The starting design was an antibody Fv set against MecI, the repressor that regulates methicillin resistance, with both of its chains gripping a site made of helix, strand and loop.

Target: MRGSRLSDCEIMIMQCVWAVDYDISSLEIQKAMLNKFQKKYERTTIATFLKKLKDKNFLMSYQKGVVVYYRALVSEKEFQKEEAQLFKNTIFGGSFSKLLSAFAESENLTKEEADQIKEWVDGNRKNC

Starting design: VH: QVQLVQSGAEVKKPGASVKVSCETSGYDFDDFSISWVRQAPGHGLEWMGWINTYNGNTNYAQKLQGRVTMTTDTSTSTAYMELRSLRSDDTAVYYCARIGPNYRILAYWGQGTLVTVSS VL: DIQMTQSPSSVSASVGDRVTITCRASQGFELHFAWFQHKPGKAPKLLIYAADNLESGVPSRFSGSGSGTDFTLTISSLQPEDFATYYCQQRDGPVVTFGQGTRLEIK

Co-folded model of the target and the binder:
Amino acid sequence: MRGSRLSDCEIMIMQCVWAVDYDISSLEIQKAMLNKFQKKYERTTIATFLKKLKDKNFLMSYQKGVVVYYRALVSEKEFQKEEAQLFKNTIFGGSFSKLLSAFAESENLTKEEADQIKEWVDGNRKNC
Amino acid sequence: QVQLVQSGAEVKKPGASVKVSCETSGYDFDDFSISWVRQAPGHGLEWMGWINTYNGNTNYAQKLQGRVTMTTDTSTSTAYMELRSLRSDDTAVYYCARIGPNYRILAYWGQGTLVTVSS
Amino acid sequence: DIQMTQSPSSVSASVGDRVTITCRASQGFELHFAWFQHKPGKAPKLLIYAADNLESGVPSRFSGSGSGTDFTLTISSLQPEDFATYYCQQRDGPVVTFGQGTRLEIK
């Protein structure tokens, strides 16, 4: 969590935006925050988070009538890639093996999970 | 160039299920969602729902809730739509489609898959 | 929900004619409004997006206009390859809505 560009609430809002393939209104974001995360925020609180996300260039917005619509400027894929790199570099000194060891100890890695990781690593070895 | 290529025509009996495939090329599969649209004979186009190809989240048309399942296989860049408990009014051409890069309308379409439901 | 009605439902025209097709939406959203061409056995083809923007590779004889609830597709000089069915599409949140279609036939 330390070193992340977004707060937990900001990440939850981005999850609501990434969950759809259309430009989403602040009202729909408010409803999704309640339904998906059980966070009941007033519209003004949602607007404050959305402004922060716009200032950080995670969202753009436009108005149609009295409704403001939001679109992600950073995809979920891009965000997860950046966050994983940041997490590895700041907490584990850039060591992918230390990161994997910490997860294996805390998650009780199943055989299926280990096979998936091995398969992924084999598929990505030549990308460097 | 973006291409969506669908599986071939199917004939089914009422009560059966059908699973239509949509193989994509010309872009990174998990960067864009896939929608499914159908057209019954003599009718207009009807949107069925979509799937987020990166995380697997779905949004189905209310009319089809409970009967439709959309899935993906990233390793083959393929989306799937399964429609269960088929009825004769499910006879239609089924299309997969992708949104445009800078707009949210369905811009790139597959060639269509005819599904015929008859007793 | 948005309801979209195209008119006419069909039109007979000759090569070289000017053809106008309209789409009336119960609630308009120009940014997410588009026109498509569809020929039997082929994938639908995007012509116009955001109500009046010509898609790349589409001939300039096609144009779109409209605001509010009324939208228009115009073919300025009909060509033989333009005989097809034309649809409007609009996106309102999760729901994609289509017009019922306009069939353009050779006279």

All structures here were modelled, and whether a change strengthened, weakened or preserved binding was decided by computation, not measurement. Numbering is sequential along each chain. Binder residues are labelled heavy or light, and all others belong to the target.

At the centre, the target's Asp21 was held by hydrogen bonds from heavy Ser33 and Trp50 and a salt bridge from light Arg91. On one side, heavy Asp30 and Asp31 paired with the target's Lys77, while heavy Tyr54 lay along the same helix. On the other, light CDR1 covered the target's strand residues Tyr62, Lys64 and Tyr69, and heavy CDR3 reached Arg71.

The first mutant combined light G28P and L31W. Light Gly28 had made a backbone hydrogen bond to the target's Lys64, and light Leu31 had rested against Tyr62. As a result of these replacements, predicted affinity decreased. The proline only grazed Lys64, and the tryptophan found no lasting partner. Proline restricts the backbone and tryptophan may have been too bulky, so either could have unseated the loop.

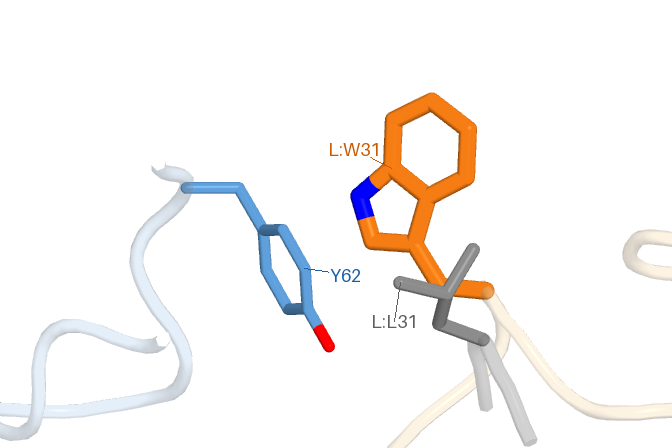
Light L31W near the target's Tyr62, with the old side chain gray, the new one orange and target residues blue. These views use one predicted model apiece and draw its polar contacts as dashes; a bond that most other predictions lack is treated as absent in the text.

Heavy Y54V came with light G28N and L31M. Heavy Tyr54 had lain against the target's Glu76, Lys77 and Gln80 and hydrogen-bonded to Gln80, while the light residues had touched Lys64 and Tyr62. Against the running best, this mutant was predicted to be far weaker. No reliable binding arrangement emerged. Valine has neither the reach nor the hydroxyl of tyrosine, a plausible cost, though the light replacements may have contributed.

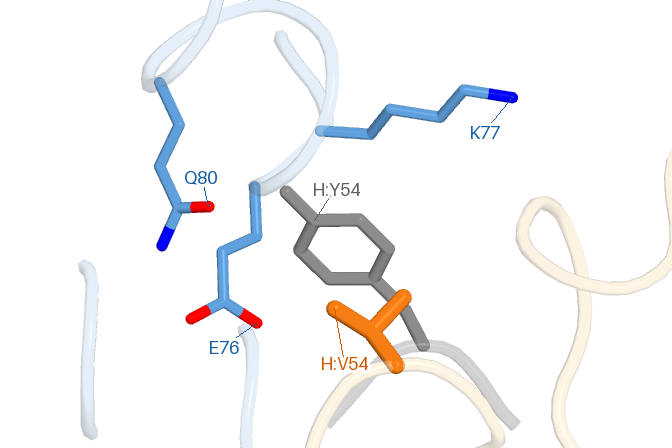
Heavy Y54V laid onto the earlier design's pose, with the target's Glu76, Lys77 and Gln80.

Heavy Y54R and N57T were joined by light R91P. These replaced the tyrosine on the target's helix, an asparagine that brushed Ala19, and the arginine paired with Asp21. Applied to this binder, they yielded a much looser predicted binder of MecI. The model could not place it with confidence. Proline cannot form a salt bridge, and an arginine at heavy 54 would bring positive charge near the target's Lys77, so there was more than one likely cause.

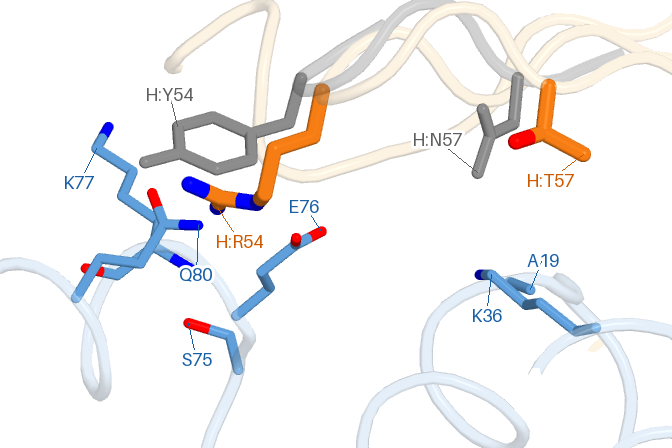
Heavy Y54R and N57T laid onto the earlier design's pose, with target residues including Ala19, Glu76, Lys77 and Gln80.

Next came heavy N52K and R104K. Heavy Asn52 had hydrogen-bonded to the backbone of the target's Trp18. Heavy Arg104 had pressed against Tyr22 and Arg71 and formed a salt bridge with Asp23, at the price of sitting near Arg71's like charge. The pair helped predicted binding and became the running best.

Heavy Lys52 bonded to the backbones of both Trp18 and Val20 and lay against Val20 and Asp21. Around it, heavy Trp50 gained contact with Tyr22, and heavy Asn55 and Asn57 bonded to the backbones of Trp18 and Ala19. Heavy Lys104 stayed beside Arg71 but lost Tyr22 and the salt bridge. A long amine-tipped side chain suits exposed backbone carbonyls, so Lys52 seemed the likelier source of the gain, although neither replacement was tested alone.

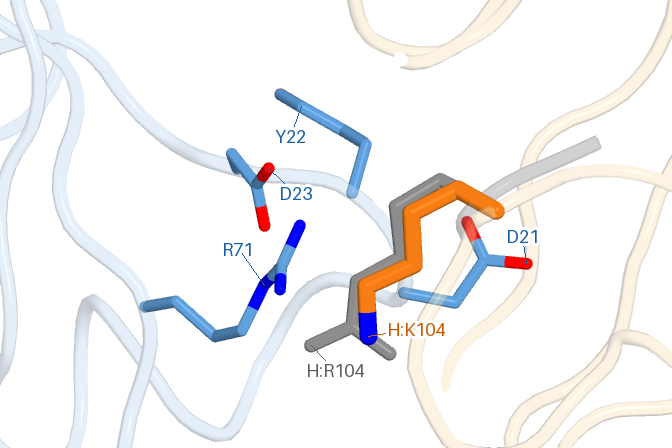
Heavy R104K with the target's Asp21, Tyr22, Asp23 and Arg71.

Another mutant carried heavy S33L and Y54F with light R91K. Heavy Ser33 and light Arg91 had both engaged the target's Asp21, and heavy Tyr54 had bonded to Gln80. With these replacements, binding was expected to fall far below the running best. The complex had no dependable pose. Although two of the changes looked conservative, the set removed two hydroxyls and shortened the cation facing Asp21, which suggested that precise polar geometry mattered.

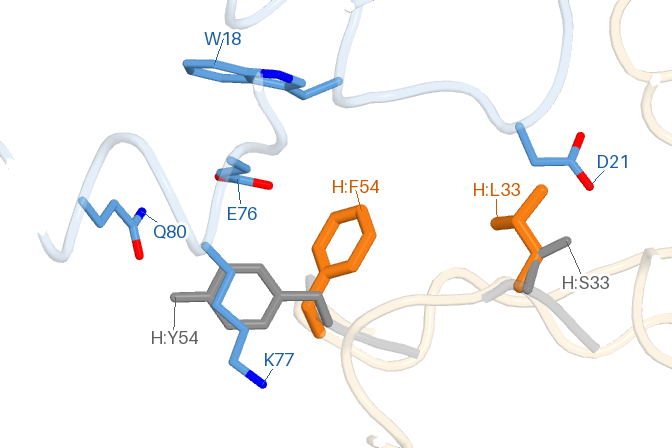
Heavy Y54F and S33L laid onto the earlier design's pose, with target residues including Asp21 and Gln80.

Heavy N57I was paired with light G93L. Heavy Asn57 had bonded to the backbone of the target's Ala19, and light Gly93 had only just reached Tyr22. As a result of the two replacements, computed affinity dropped sharply. The docking became uncertain. Isoleucine has no side-chain hydrogen bond to offer, and leucine may have crowded a spot where glycine fitted.

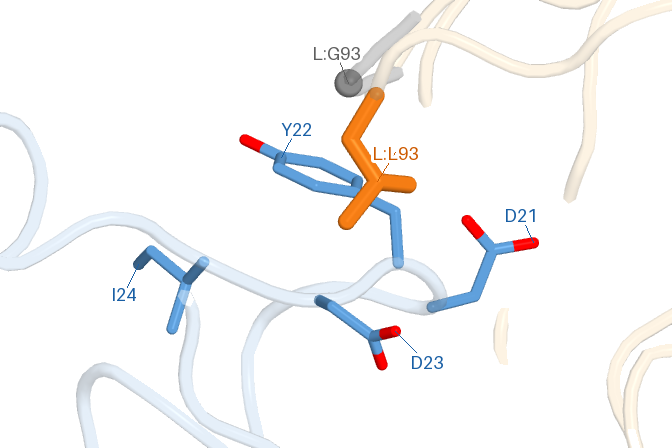
Light G93L laid onto the earlier design's pose, with the target's Asp21, Tyr22, Asp23 and Ile24.

Heavy K104Y and light L31F put aromatic rings in place of the lysine beside the target's Arg71 and the leucine on Tyr62. Compared with the running best, predicted binding was weaker. Heavy Tyr104 contacted Asp23 and Arg71, light Phe31 left Tyr62 for Arg71, and heavy Asn102 lost its backbone hydrogen bond to Arg71. Removing the like charge apparently did not make up for the contacts given away.

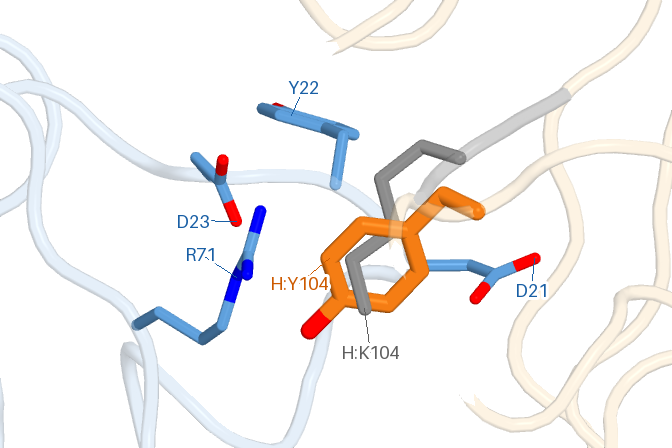
Heavy K104Y with the target's Asp21, Tyr22, Asp23 and Arg71.

Heavy N102E changed only the residue whose backbone bonded to the target's Arg71. It yielded a binder predicted to be about equivalent to the running best, and was not kept. The backbone bond survived, but the glutamate formed no salt bridge. Negative charge near the arginine was evidently not enough by itself.

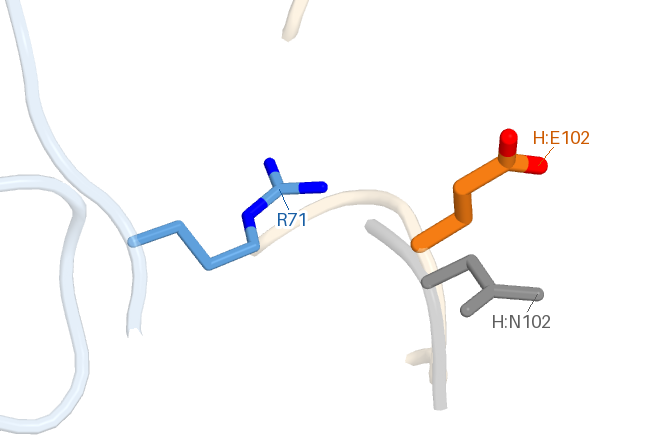
Heavy N102E with the target's Arg71.

Light D52S altered a CDR2 residue that had no persistent contact with the target. It improved predicted binding and was carried forward. The serine made no contact either, although heavy Lys104 now lay against the target's Asp23. Removing a negative charge may have acted indirectly, but the contacts did not really explain the gain.

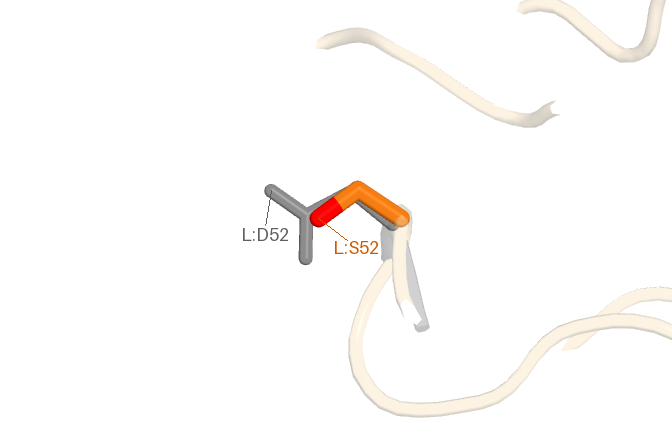
Light D52S, with no target residue close enough to be drawn.

Heavy D30E was combined with light F29L and R91P. Heavy Asp30 had paired with the target's Lys77, light Phe29 had covered Tyr62 and Lys64, and light Arg91 had paired with Asp21. Once these were included, binding was expected to decrease greatly. No trustworthy complex was obtained. The mutant disturbed the centre and both flanks at once, so the losses of the ring and the arginine were suspects that could not be separated.

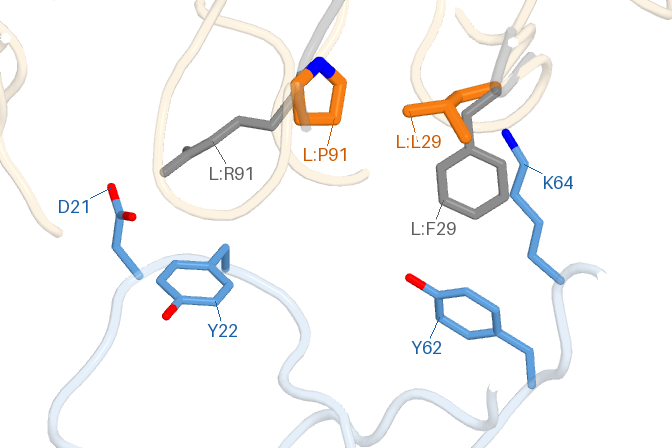
Light F29L and R91P laid onto the earlier design's pose, with the target's Asp21, Tyr22, Tyr62 and Lys64.

Heavy T53P, P101K and N102D were then tried together. Heavy Thr53 and Pro101 had made no regular target contact, and heavy Asn102 had its backbone bond to the target's Arg71. As a result of the three replacements, predicted affinity increased, making this the running best.

Heavy Asp102 kept the backbone bond and added a salt bridge to Arg71, while heavy Pro53 and Lys101 stayed clear of the target. Since glutamate had made no such bridge, the shorter aspartate may have placed its charge better. Moving the prolines could also have reshaped the loops, so the credit belonged to the set.

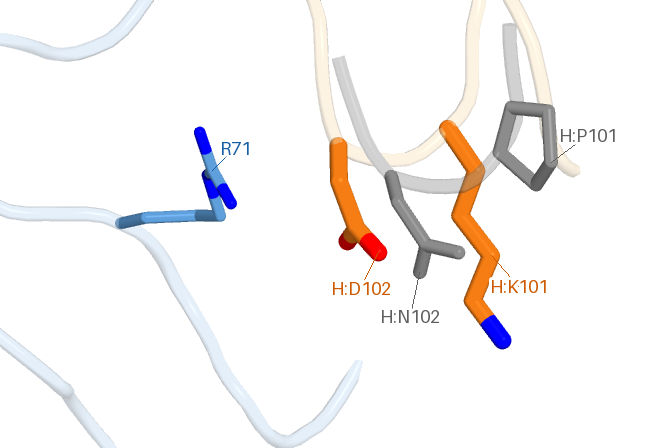
Heavy N102D and P101K with the target's Arg71.

Heavy D28N came with light F29L and P94L. By then heavy Asp28 formed a salt bridge with the target's Lys77, light Phe29 covered Tyr62, Lys64 and Tyr69, and light Pro94 sat against Tyr22. Relative to the running best, the prediction was far weaker. The binder's position was left unresolved. Losing a charge, a broad ring and a rigid loop residue could each have played a part.

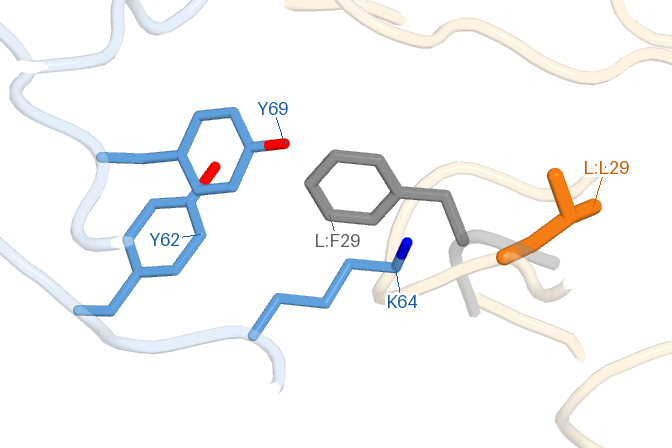
Light F29L laid onto the earlier design's pose, with the target's Tyr62, Lys64 and Tyr69.

Light L31S and P94Y replaced the leucine on the target's Tyr62 and the proline on Tyr22. They yielded a binder modelled as much looser, with no convincing placement. Serine offers little nonpolar surface to a ring, and tyrosine may have been too large for the proline's niche.

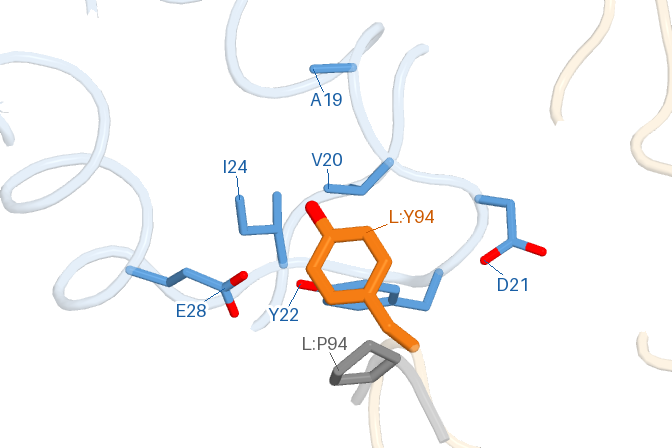
Light P94Y laid onto the earlier design's pose, with target residues including Val20, Asp21 and Tyr22.

Light F29L was also combined with light G93F, changing the ring across the target's Tyr62, Lys64 and Tyr69 and the glycine at the edge of Tyr22. The pair badly hurt predicted binding. The binder adopted a different pose, in which light Phe93 lay against Val20 and Tyr22 and light Leu29 had no stable contact. The new ring's contacts apparently came at the expense of the original fit.

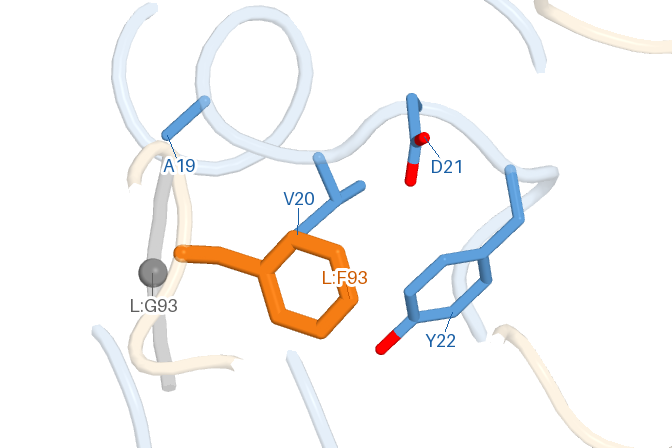
Light G93F with the old binder laid onto the new pose, showing the target's Ala19, Val20, Asp21 and Tyr22.

The best design overall carried heavy N52K, T53P, P101K, N102D and R104K with light D52S. It was predicted to bind far better than the start, through a confidently modelled interface.

Final design: VH: QVQLVQSGAEVKKPGASVKVSCETSGYDFDDFSISWVRQAPGHGLEWMGWIKPYNGNTNYAQKLQGRVTMTTDTSTSTAYMELRSLRSDDTAVYYCARIGKDYKILAYWGQGTLVTVSS VL: DIQMTQSPSSVSASVGDRVTITCRASQGFELHFAWFQHKPGKAPKLLIYAASNLESGVPSRFSGSGSGTDFTLTISSLQPEDFATYYCQQRDGPVVTFGQGTRLEIK

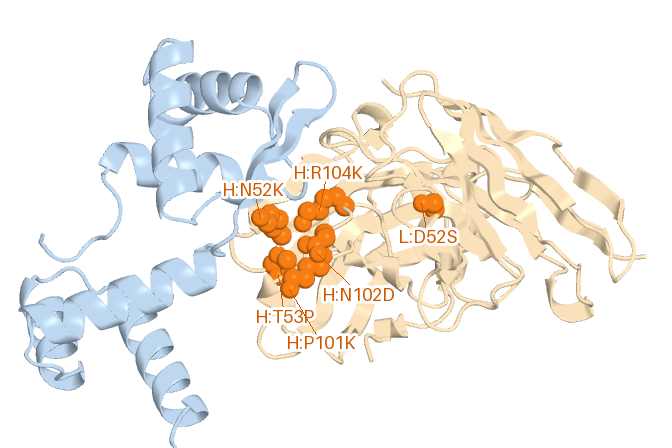
The whole final complex, with the target pale blue, the binder pale orange and side chains that differ from the start as orange spheres.

Taken together, the predictions favored a polar centre around the target's Trp18 to Asp21. Heavy Ser33, Trp50 and light Arg91 held Asp21, while heavy Lys52, Asn55 and Asn57 bonded to the target's backbone. They also favored aspartates facing the target's basic residues, at heavy 28 and 30 for Lys77 and at heavy 102 for Arg71. Heavy Lys104 was tolerated beside Arg71 despite its charge, and serine was preferred to aspartate at light 52.

The flanks suited rings, with heavy Tyr54 on the target's helix and light Phe29 across its strands. Beside the latter, light Leu31 supplied a medium-sized nonpolar contact with Tyr62, and light His32 and Asp92 added hydrogen bonds. The predictions argued against bulk at light Gly93 and Pro94, and against replacing heavy Tyr54 or light Gly28, Phe29, Leu31 or Arg91. Every mutant that changed one of these had lower predicted binding, though always with other replacements present, so the cost of each alone remained uncertain.